# Fitting a nanobody to a helix-and-loop site on an archaeal protein

The target is an archaeal protein of the pyridoxamine 5'-phosphate oxidase family. The site mixes greasy leucine and methionine side chains with glutamate, lysine and arginine on helices, beside a short loop. The chemical problem is to cover nonpolar surface without stranding charged or polar groups away from water. All structures and binding outcomes here are computed, and nothing has been measured.

Target sequence: MDVQKIPAMERKEYDAFIANQYMSRIAFKGDYPYVAPFLYVFNGKFIYFLSTRYGKKVELVKSDPQVAVEIEDYSSDMSEYRFVTLQGCINEVDNASEKLEVRQMFIELIRKNNLSPNILAALGHSPQDPLESLLKEETSIVWKLVDVQEIVALKSS

Starting nanobody: QVKLEESGGGSVQAGGSLRLSCAASGHTYDFYAMGWFRQVPGKEREGVARIQSANGLAWYADSVRDRFTISQDNAKNTVYLQMNSLKLEDTAIYYCTLGRYFLPGSPDEDEVWGQGTQVTVSS

In silico complex, binder last:
């Protein structure tokens, strides 16, 4: 007897899905698995995050950059759902123009979705500062998901 | 082979408005960005506005933010640039572009460029 599986998304489907979401969860390696939510942007090639400069997540990434990233959306009765898990590595972005472009993408994401200034605290920035404070690097770092080894992308049929 | 069909442009007095239009064909990208760069003779090309096809995320150069609006009609693979409150310094050749990735302000390595449309703002 074969076990029925949830239908898979093709590449164009999960790329479009990833582009149309902005919340994720990153699972980090540690003594126990550690999971935390992250806002992200997607430029069509890479997924990027902003992280605070300090804390447990930063220590875990330095110890082992291998992570899983999960992105989901679903209707309240589960009649429609899409789930994506990506396995790869977190790299800190060092290139100045790449960092600037990513930080500008976060600014435009917040504007487009009318997100509350409260989101700035989750990105390592002050909710009381102008949105353009996201261009400053003092309190946050740009992360990039690289070396993606596996993508599992499932949908309701 | 990607083709970009540009329209709009022309001459207008300062404070006026123009609307540029660009239709893309001949590509199969699942994910792309379109927009405009502009060039004043003797100067470097500069990014004006860009929009990501998949989610409508837009970027604007600081000099045009709040005056220009980029929008898309994905059913027609067409983007529009509404240019309001035009200034003398907006006079340039405006090039429609298509890139594989959304790089605010910078062209992608394989960016496709239109033939250009003159916009002239006079006092």
């Amino acid at each position: 007897m074969d076990v029925q599986k949830i239908p898979a998304m093709e590449r164009k489907e999960y790329d479009a899905f990833i582009a149309n979401q902005y919340m994720s969860r990153i699972a980090f390696k540690g003594d126990y698995p550690y999971v935390a939510p992250f806002l992200y942007v997607f430029n069509g090639k890479f997924i990027y995050f902003l992280s605070t400069r300090y804390g447990k997540k930063v220590e875990l990434v330095k110890s082992d950059p291998q992570v899983a990233v999960e992105i989901e959306d679903y209707s309240s009765d589960m009649s429609e759902y899409r789930f994506v898990t990506l396995q790869g590595c977190i790299n800190e972005v060092d290139n100045a123009s790449e960092k600037l472009e990513v930080r500008q993408m976060f600014i435009e994401l917040i504007r487009k979705n009318n997100l509350s200034p409260n989101i700035l605290a989750a990105l390592g920035h002050s909710p009381q500062d102008p949105l353009e404070s996201l261009l400053k690097e003092e309190t946050s770092i740009v992360w990039k998901l690289v070396d993606v080894q596996e993508i599992v992308a499932l949908k309701s049929s | 082979q990607v083709k970009l069909e540009e329209s709009g442009g022309g001459s207008v007095q300062a404070g006026g408005s123009l609307r540029l239009s660009c239709a893309a064909s001949g590509h199969t990208y699942d994910f792309y960005a379109m927009g405009w760069f502009r060039q004043v003779p003797g100067k470097e090309r500069e990014g004006v506005a860009r929009i990501q096809s998949a989610n409508g995320l837009a970027w604007y150069a600081d000099s045009v933010r709040d005056r220009f609006t980029i929008s898309q009609d994905n059913a027609k693979n067409t983007v529009y640039l509404q240019m309001n409150s035009l200034k003398l310094e907006d006079t340039a050749i405006y090039y429609c572009t298509l890139g594989r990735y959304f790089l605010p302000g910078s062209p992608d390595e394989d960016e496709v460029w239109g033939q250009g449309t003159q916009v002239t703002v006079s006092s």

Numbering is sequential along each chain, not by an antibody scheme. At the start, the binder's Phe31 in CDR1 lies against target Ala19 and the Phe42–Gly44 loop, while CDR2 and CDR3 reach the target helix bearing Glu101, Met105 and Glu108. Each mutant is compared with the parent, the best design so far.

## 1. Positions 55 and 56

N55Y+G56D, in CDR2, is expected to be a weaker binder. In the parent, Asn55 hydrogen-bonds to the backbone of target Ala19 and, through its own backbone, to target Lys112, which Gly56 only grazes. The mutant cannot be placed reliably. A bulky ring or the loss of glycine's flexibility could each disturb this turn.

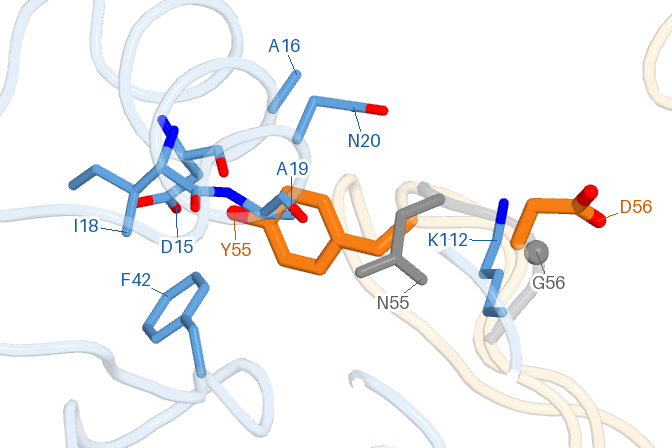
N55Y+G56D overlaid on the parent's pose near target Ala19, Asn20 and Lys112, with old side chains gray, new ones orange and target residues blue. Here and below, any dashes link polar atoms that lie close in one sampled model; the discussion ignores those that don't recur across predictions.

## 2. Positions 33 and 54

The calculation disfavors A33S+A54G and finds no dependable pose. The parent's Ala33 in CDR1 has no lasting target contact, while Ala54 in CDR2 makes a backbone hydrogen bond to target Asn20. Glycine could make the same bond but may loosen the loop; the serine's share is unknown.

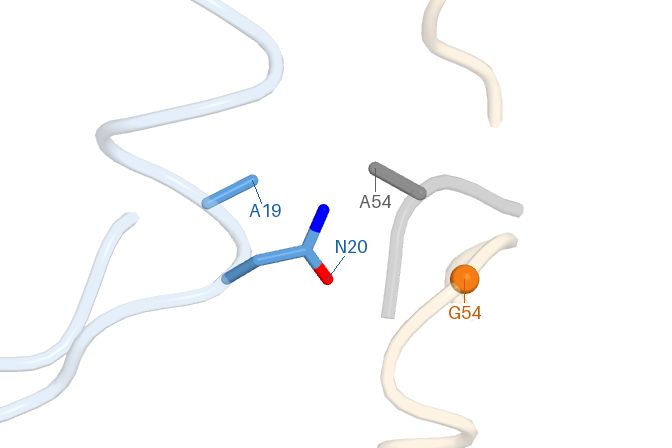
A54G beside target Ala19 and Asn20.

## 3. Positions 30 and 104

D30I+P104S is predicted to be damaging. The parent's Asp30 in CDR1 rests against target Lys12, and Pro104 in CDR3 against target Glu101 and Met105. The mutant's placement is uncertain. Removing an acid beside a lysine and removing a loop-stiffening ring are both plausible costs.

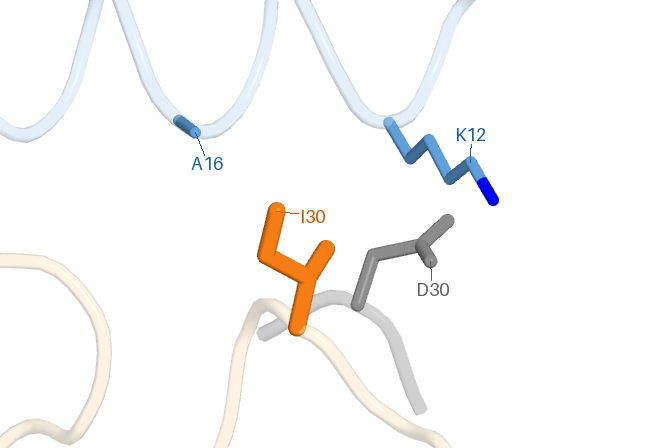
D30I overlaid on the parent's pose near target Lys12 and Ala16.

## 4. Positions 52 and 54

Q52F+A54P is computed to be favorable and becomes the parent. In CDR2, Gln52 only brushes the target, whereas Phe52 packs against target Asn43 and Gly44. Pro54 retains the backbone hydrogen bond to target Asn20 and adds contact with Ala19. The binder's Phe31 trades target Ala19, Asn43 and Gly44 for Asp15 and Ala16. A broad ring and a stiffer turn may both help, but their effects cannot be separated.

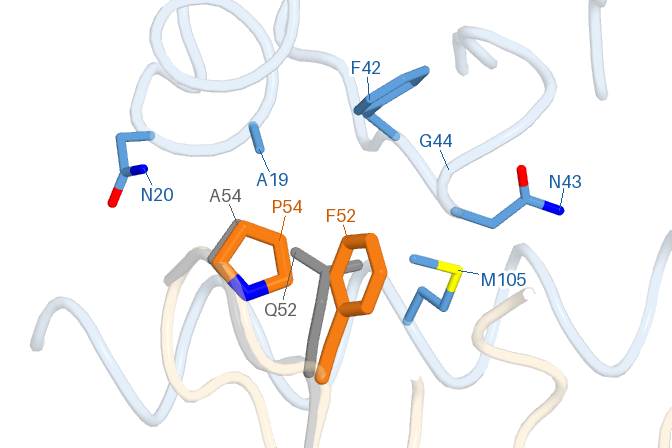
Q52F+A54P with target Ala19, Asn20, Asn43 and Gly44.

## 5. Position 57

L57A is much less likely to bind, by the model. The parent's Leu57 in CDR2 lies against target Glu108 and Lys112, whose side chains have nonpolar stems beneath their charged tips. Alanine is probably too short to cover them, and no convincing pose emerges.

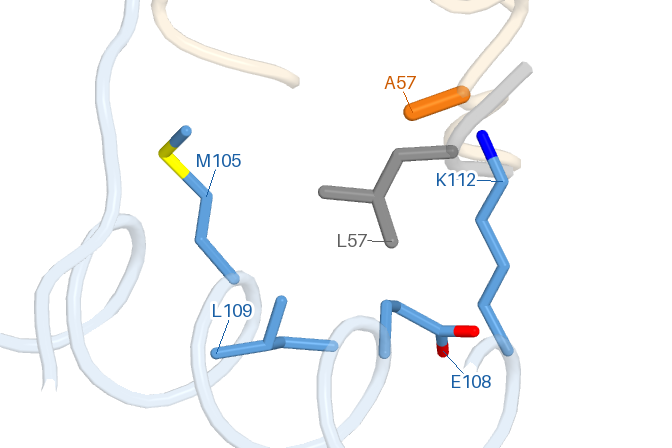
L57A facing target Met105, Glu108, Leu109 and Lys112.

## 6. Position 58

The calculation favors A58K, which is carried forward. Like the alanine before it, Lys58 in CDR2 scarcely reaches target Glu108, so its own contacts do not explain the gain. The pose shifts: the binder's Phe52 and Leu57 now pack on target Met105, and Tyr101 on target Glu101. Binder Phe31 leaves target Ala16, Phe52 leaves Gly44, and Asn55 loses its bond to Ala19.

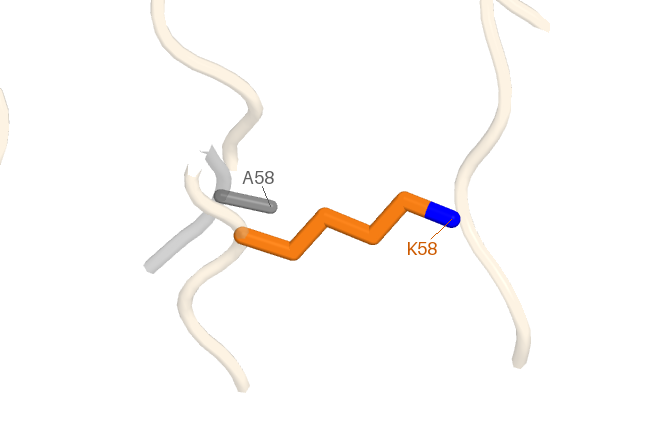
A58K, with no target residue near enough to draw.

## 7. Position 31

F31Y is expected to be a far weaker binder. The parent's Phe31 contacts target Asp15, Ala19 and the Phe42–Gly44 loop, while the mutant has no trustworthy pose. The added hydroxyl may fit poorly while the ring occupies this patch.

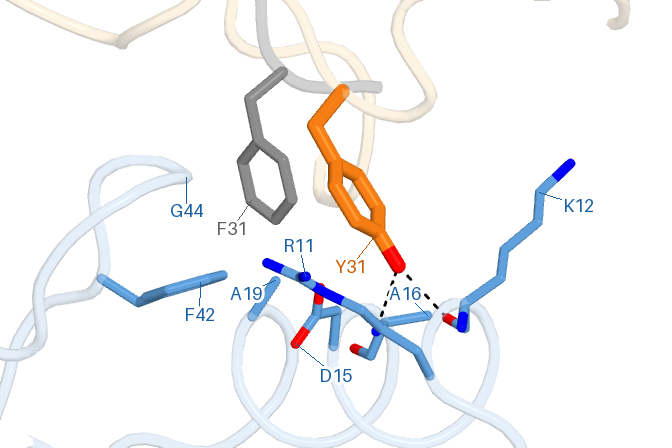
F31Y near target Asp15, Ala19, Phe42 and Gly44.

## 8. Positions 52 and 53

F52Q+S53T is computed to be strongly unfavorable, and its pose is unresolved. The parent's Phe52 spans target Asn43 and Met105, whereas Ser53 has no stable contact. Returning to glutamine plausibly gives up useful nonpolar cover, though a branched threonine could also strain CDR2.

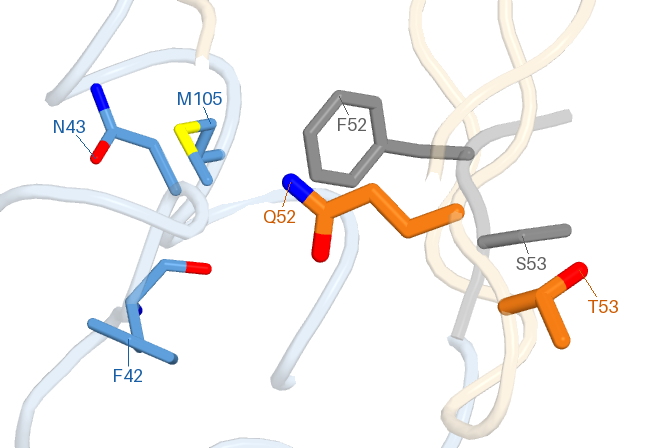
F52Q+S53T near target Phe42, Asn43 and Met105.

## 9. Positions 30 and 55

The model makes D30E+N55Y much less likely to bind. In the parent, Asp30 forms a salt bridge with target Lys12, and Asn55 lightly touches target residues including Ala19 and Phe42. The mutant cannot be positioned with confidence. Glutamate keeps the charge but changes the reach; tyrosine, also present in mutant 1, may be too large.

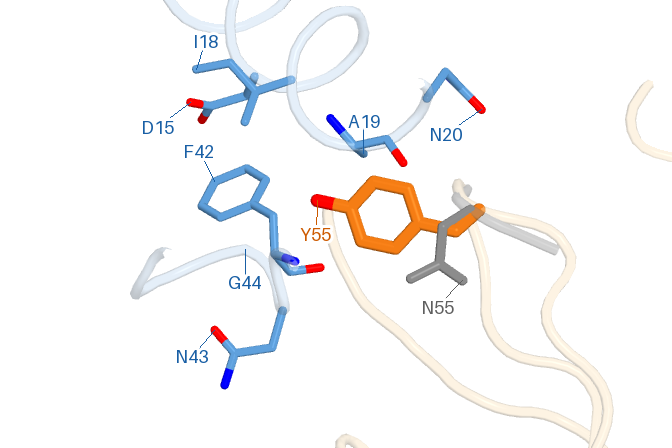
N55Y overlaid on the parent's pose near target Ala19, Asn20 and Phe42.

## 10. Position 32

Y32Q is disfavored by the calculation. Neither the tyrosine nor the glutamine at this CDR1 position touches the target consistently, so contacts offer no explanation. The ring may support the binder's own loops.

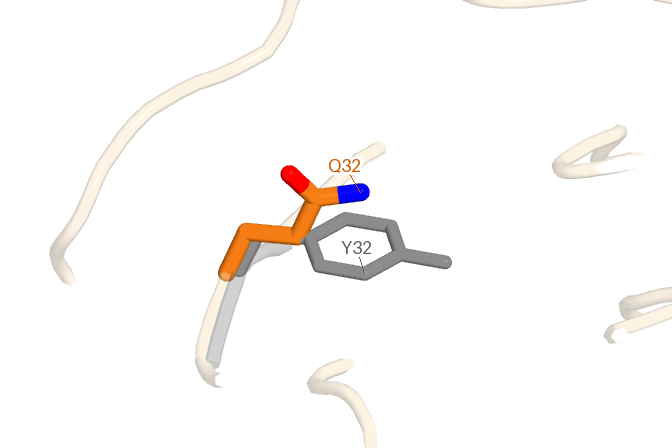
Y32Q, with no target residue close enough to show.

## 11. Position 57

L57Q is predicted to be severely damaging. The parent's Leu57 now covers target Met105, Glu108, Leu109 and Lys112, and the mutant has no reliable placement. Glutamine offers length but ends in a polar amide. Together with the alanine mutant, this suggests a need for both bulk and nonpolar character.

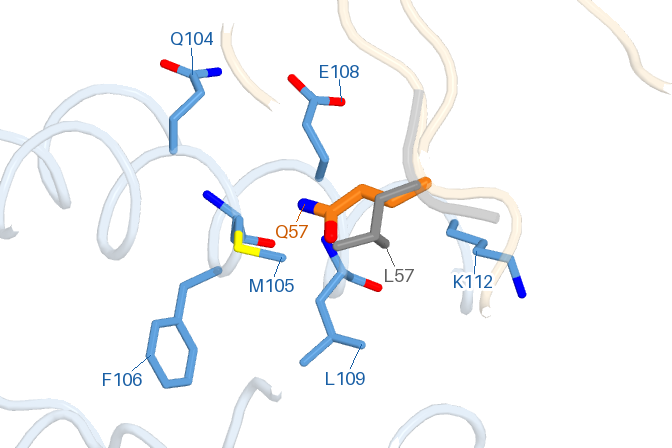
L57Q overlaid on the parent's pose near target Met105, Glu108, Leu109 and Lys112.

## 12. Positions 58 and 101

K58D+Y101L is predicted to be tolerated, with essentially no change, and the parent stays. Asp58, like Lys58, only skims target Glu108. In CDR3, Leu101 has less contact with target Glu101 than Tyr101 does, while the binder's Gly56 gains a backbone hydrogen bond to target Lys112. Unless the effects cancel, this argues against simple charge attraction as the benefit of Lys58.

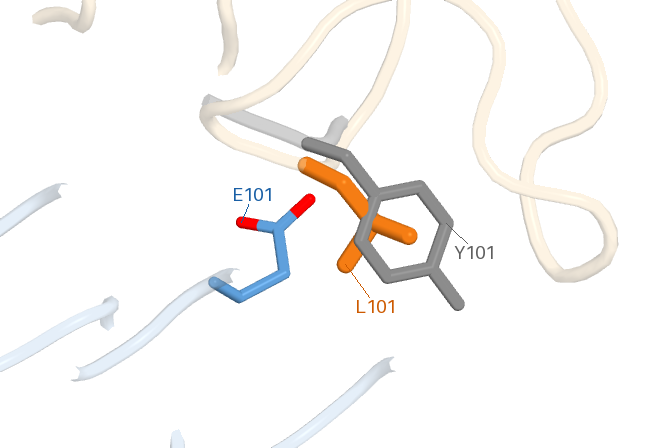
Y101L beside target Glu101.

## 13. Positions 31 and 106

F31Y+S106H is expected to be a stronger binder and becomes the parent. Tyr31 keeps none of the steady contacts of Phe31. In CDR3, Ser106 only grazes target Glu101, whereas His106 packs on target Ser97 and Glu101. The binder's Pro107 also reaches target Ser97, and Pro54 meets target Gly44.

Because F31Y alone is strongly disfavored on the same parent, the histidine accounts for the difference. It may steady an arrangement that no longer depends on residue 31. Whether tyrosine itself helps here is untested.

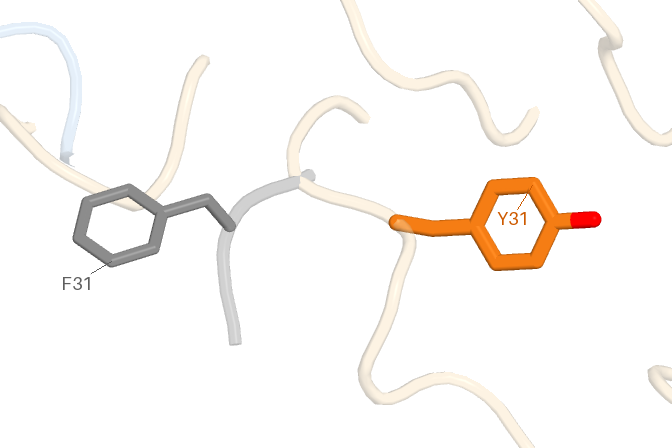
F31Y with the old binder overlaid on the new pose and no target residue near enough to draw.

## 14. Positions 55 and 103

The calculation strongly disfavors N55M+L103N and settles on no clear pose. The parent's Asn55 hydrogen-bonds to the backbone of target Phe42, which a methionine side chain cannot do in the same way. Leu103 in CDR3 packs on target Leu100, Glu101 and Gln104, with a backbone hydrogen bond to Glu101. Either replacement could be costly.

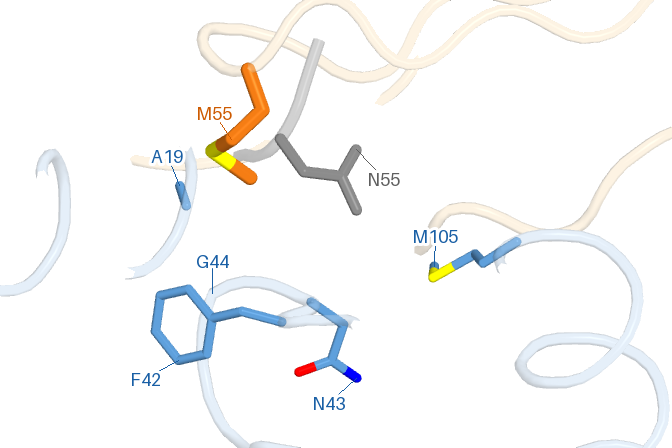
N55M overlaid on the parent's pose near target Phe42, Asn43 and Gly44.

## 15. Position 103

L103N alone is computed to be highly unfavorable. Asn103 gives up leucine's helix contacts and hydrogen-bonds to target Asn43 in a shifted pose. The binder's Phe52 moves from target Met105 toward Ala19, Phe42 and Gly44, and Pro54 leaves the target loop. The new hydrogen bond apparently cannot repay the lost packing.

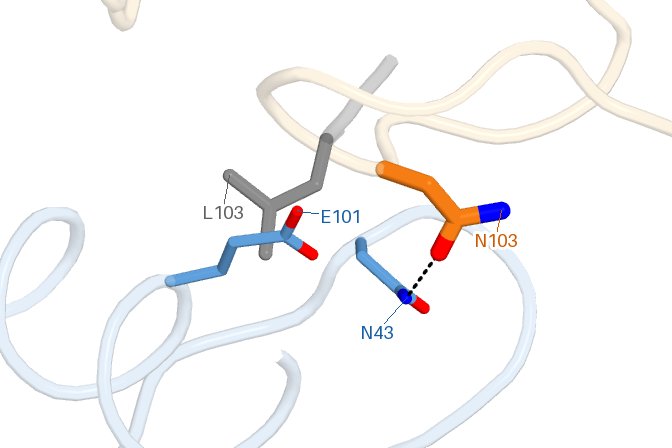
L103N with target Asn43 and Glu101, the old binder overlaid on the new pose.

## 16. Position 103

L103F is expected to be a much weaker binder. Phenylalanine is nonpolar too, yet the leucine's fit against target Leu100, Glu101 and Gln104 gives way to an uncertain pose. Shape therefore seems to matter as well: a large, flat ring may not fit where a branched chain does.

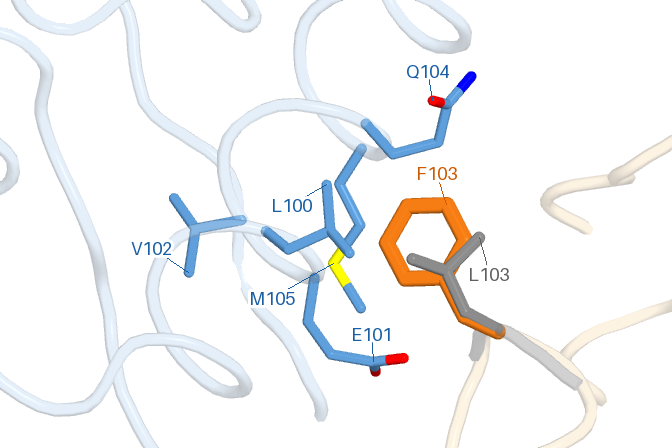
L103F overlaid on the parent's pose near target Leu100, Glu101 and Gln104.

## 17. Positions 103 and 106

L103S+H106S is far less likely to bind, by the model. Ser103 hardly reaches target Glu101, and Ser106 hydrogen-bonds to that glutamate but lacks histidine's contact with target Ser97. The pose shifts, with binder Phe52 leaving target Met105, Pro54 leaving the target loop, and Asn55 returning to target Ala19. Both serines probably sacrifice useful packing.

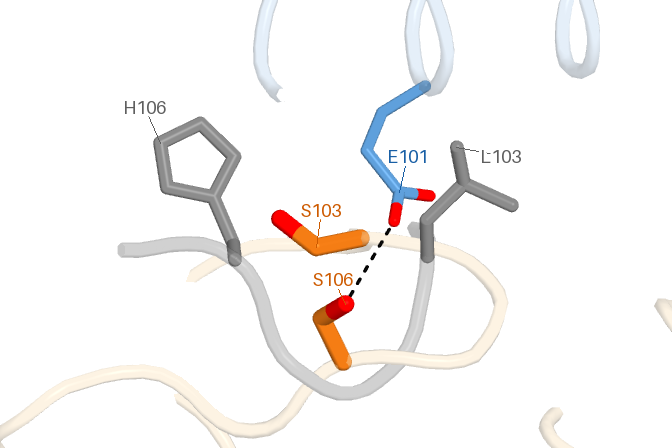
L103S+H106S beside target Glu101, the old binder overlaid on the new pose.

## 18. Positions 52 and 102

F52L+F102N is predicted to be very damaging, leaving no credible pose. The parent's Phe52 contacts target Asn43 and Met105. Phe102 in CDR3 covers target Gln104, Met105 and Glu108, and its backbone hydrogen-bonds to target Glu101. Removing both rings probably exposes the methionine, although neither replacement is tested alone.

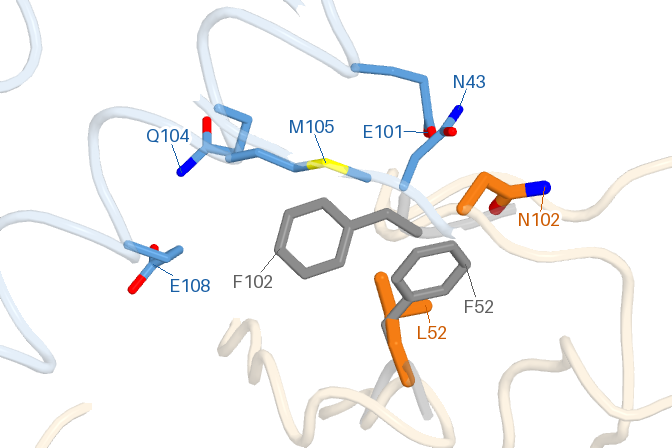
F52L+F102N overlaid on the parent's pose near target Asn43, Gln104, Met105 and Glu108.

## The resulting design

The best design is mutant 13, carrying F31Y+Q52F+A54P+A58K+S106H. It is expected to be a far stronger binder than the start, and its interface is predicted with confidence.

Final sequence: QVKLEESGGGSVQAGGSLRLSCAASGHTYDYYAMGWFRQVPGKEREGVARIFSPNGLKWYADSVRDRFTISQDNAKNTVYLQMNSLKLEDTAIYYCTLGRYFLPGHPDEDEVWGQGTQVTVSS

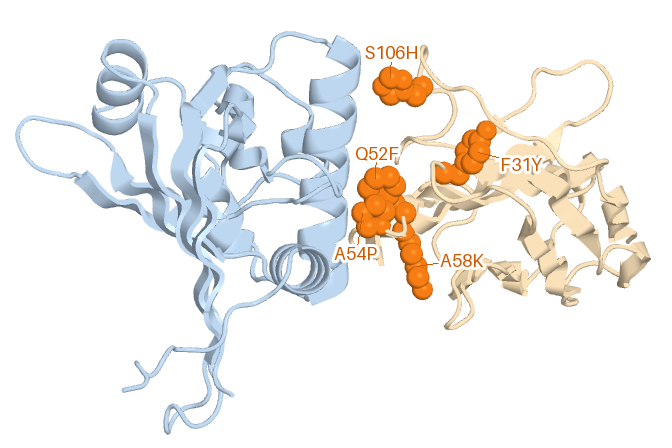
The final complex, with the target pale blue, the binder pale orange and side chains that differ from the start as orange spheres.

## What the predictions favor

The predictions favor well-fitted nonpolar side chains along the target helix from Ser97 to Lys112. The clearest preferences are for leucine at binder position 57, over target Met105, Glu108 and Lys112, and at position 103, against target Leu100, Glu101 and Gln104. Aromatic Phe52 and Phe102 flank target Met105, though their support comes from paired replacements. His106 extends the binder's cover to target Ser97.

At the target's Phe42–Gly44 loop, the favored design places a rigid Pro54 and a small, hydrogen-bonding Asn55. Binder Trp59 on target Gln104 and the framework Arg65 salt bridge to target Glu108 also contribute contacts, but neither is varied, and Arg65 sits near the like-charged target Arg111. Binder positions 58 and 101 appear more permissive.

The calculations advise against shrinking Leu57 or making it polar, putting polar or aromatic residues at 103, and replacing Tyr32 with glutamine despite its lack of steady contact. Larger residues at 55 appear only in disfavored pairs, and Tyr31 is favored only alongside His106. Above all, they disfavor trading snug helix packing for an isolated hydrogen bond.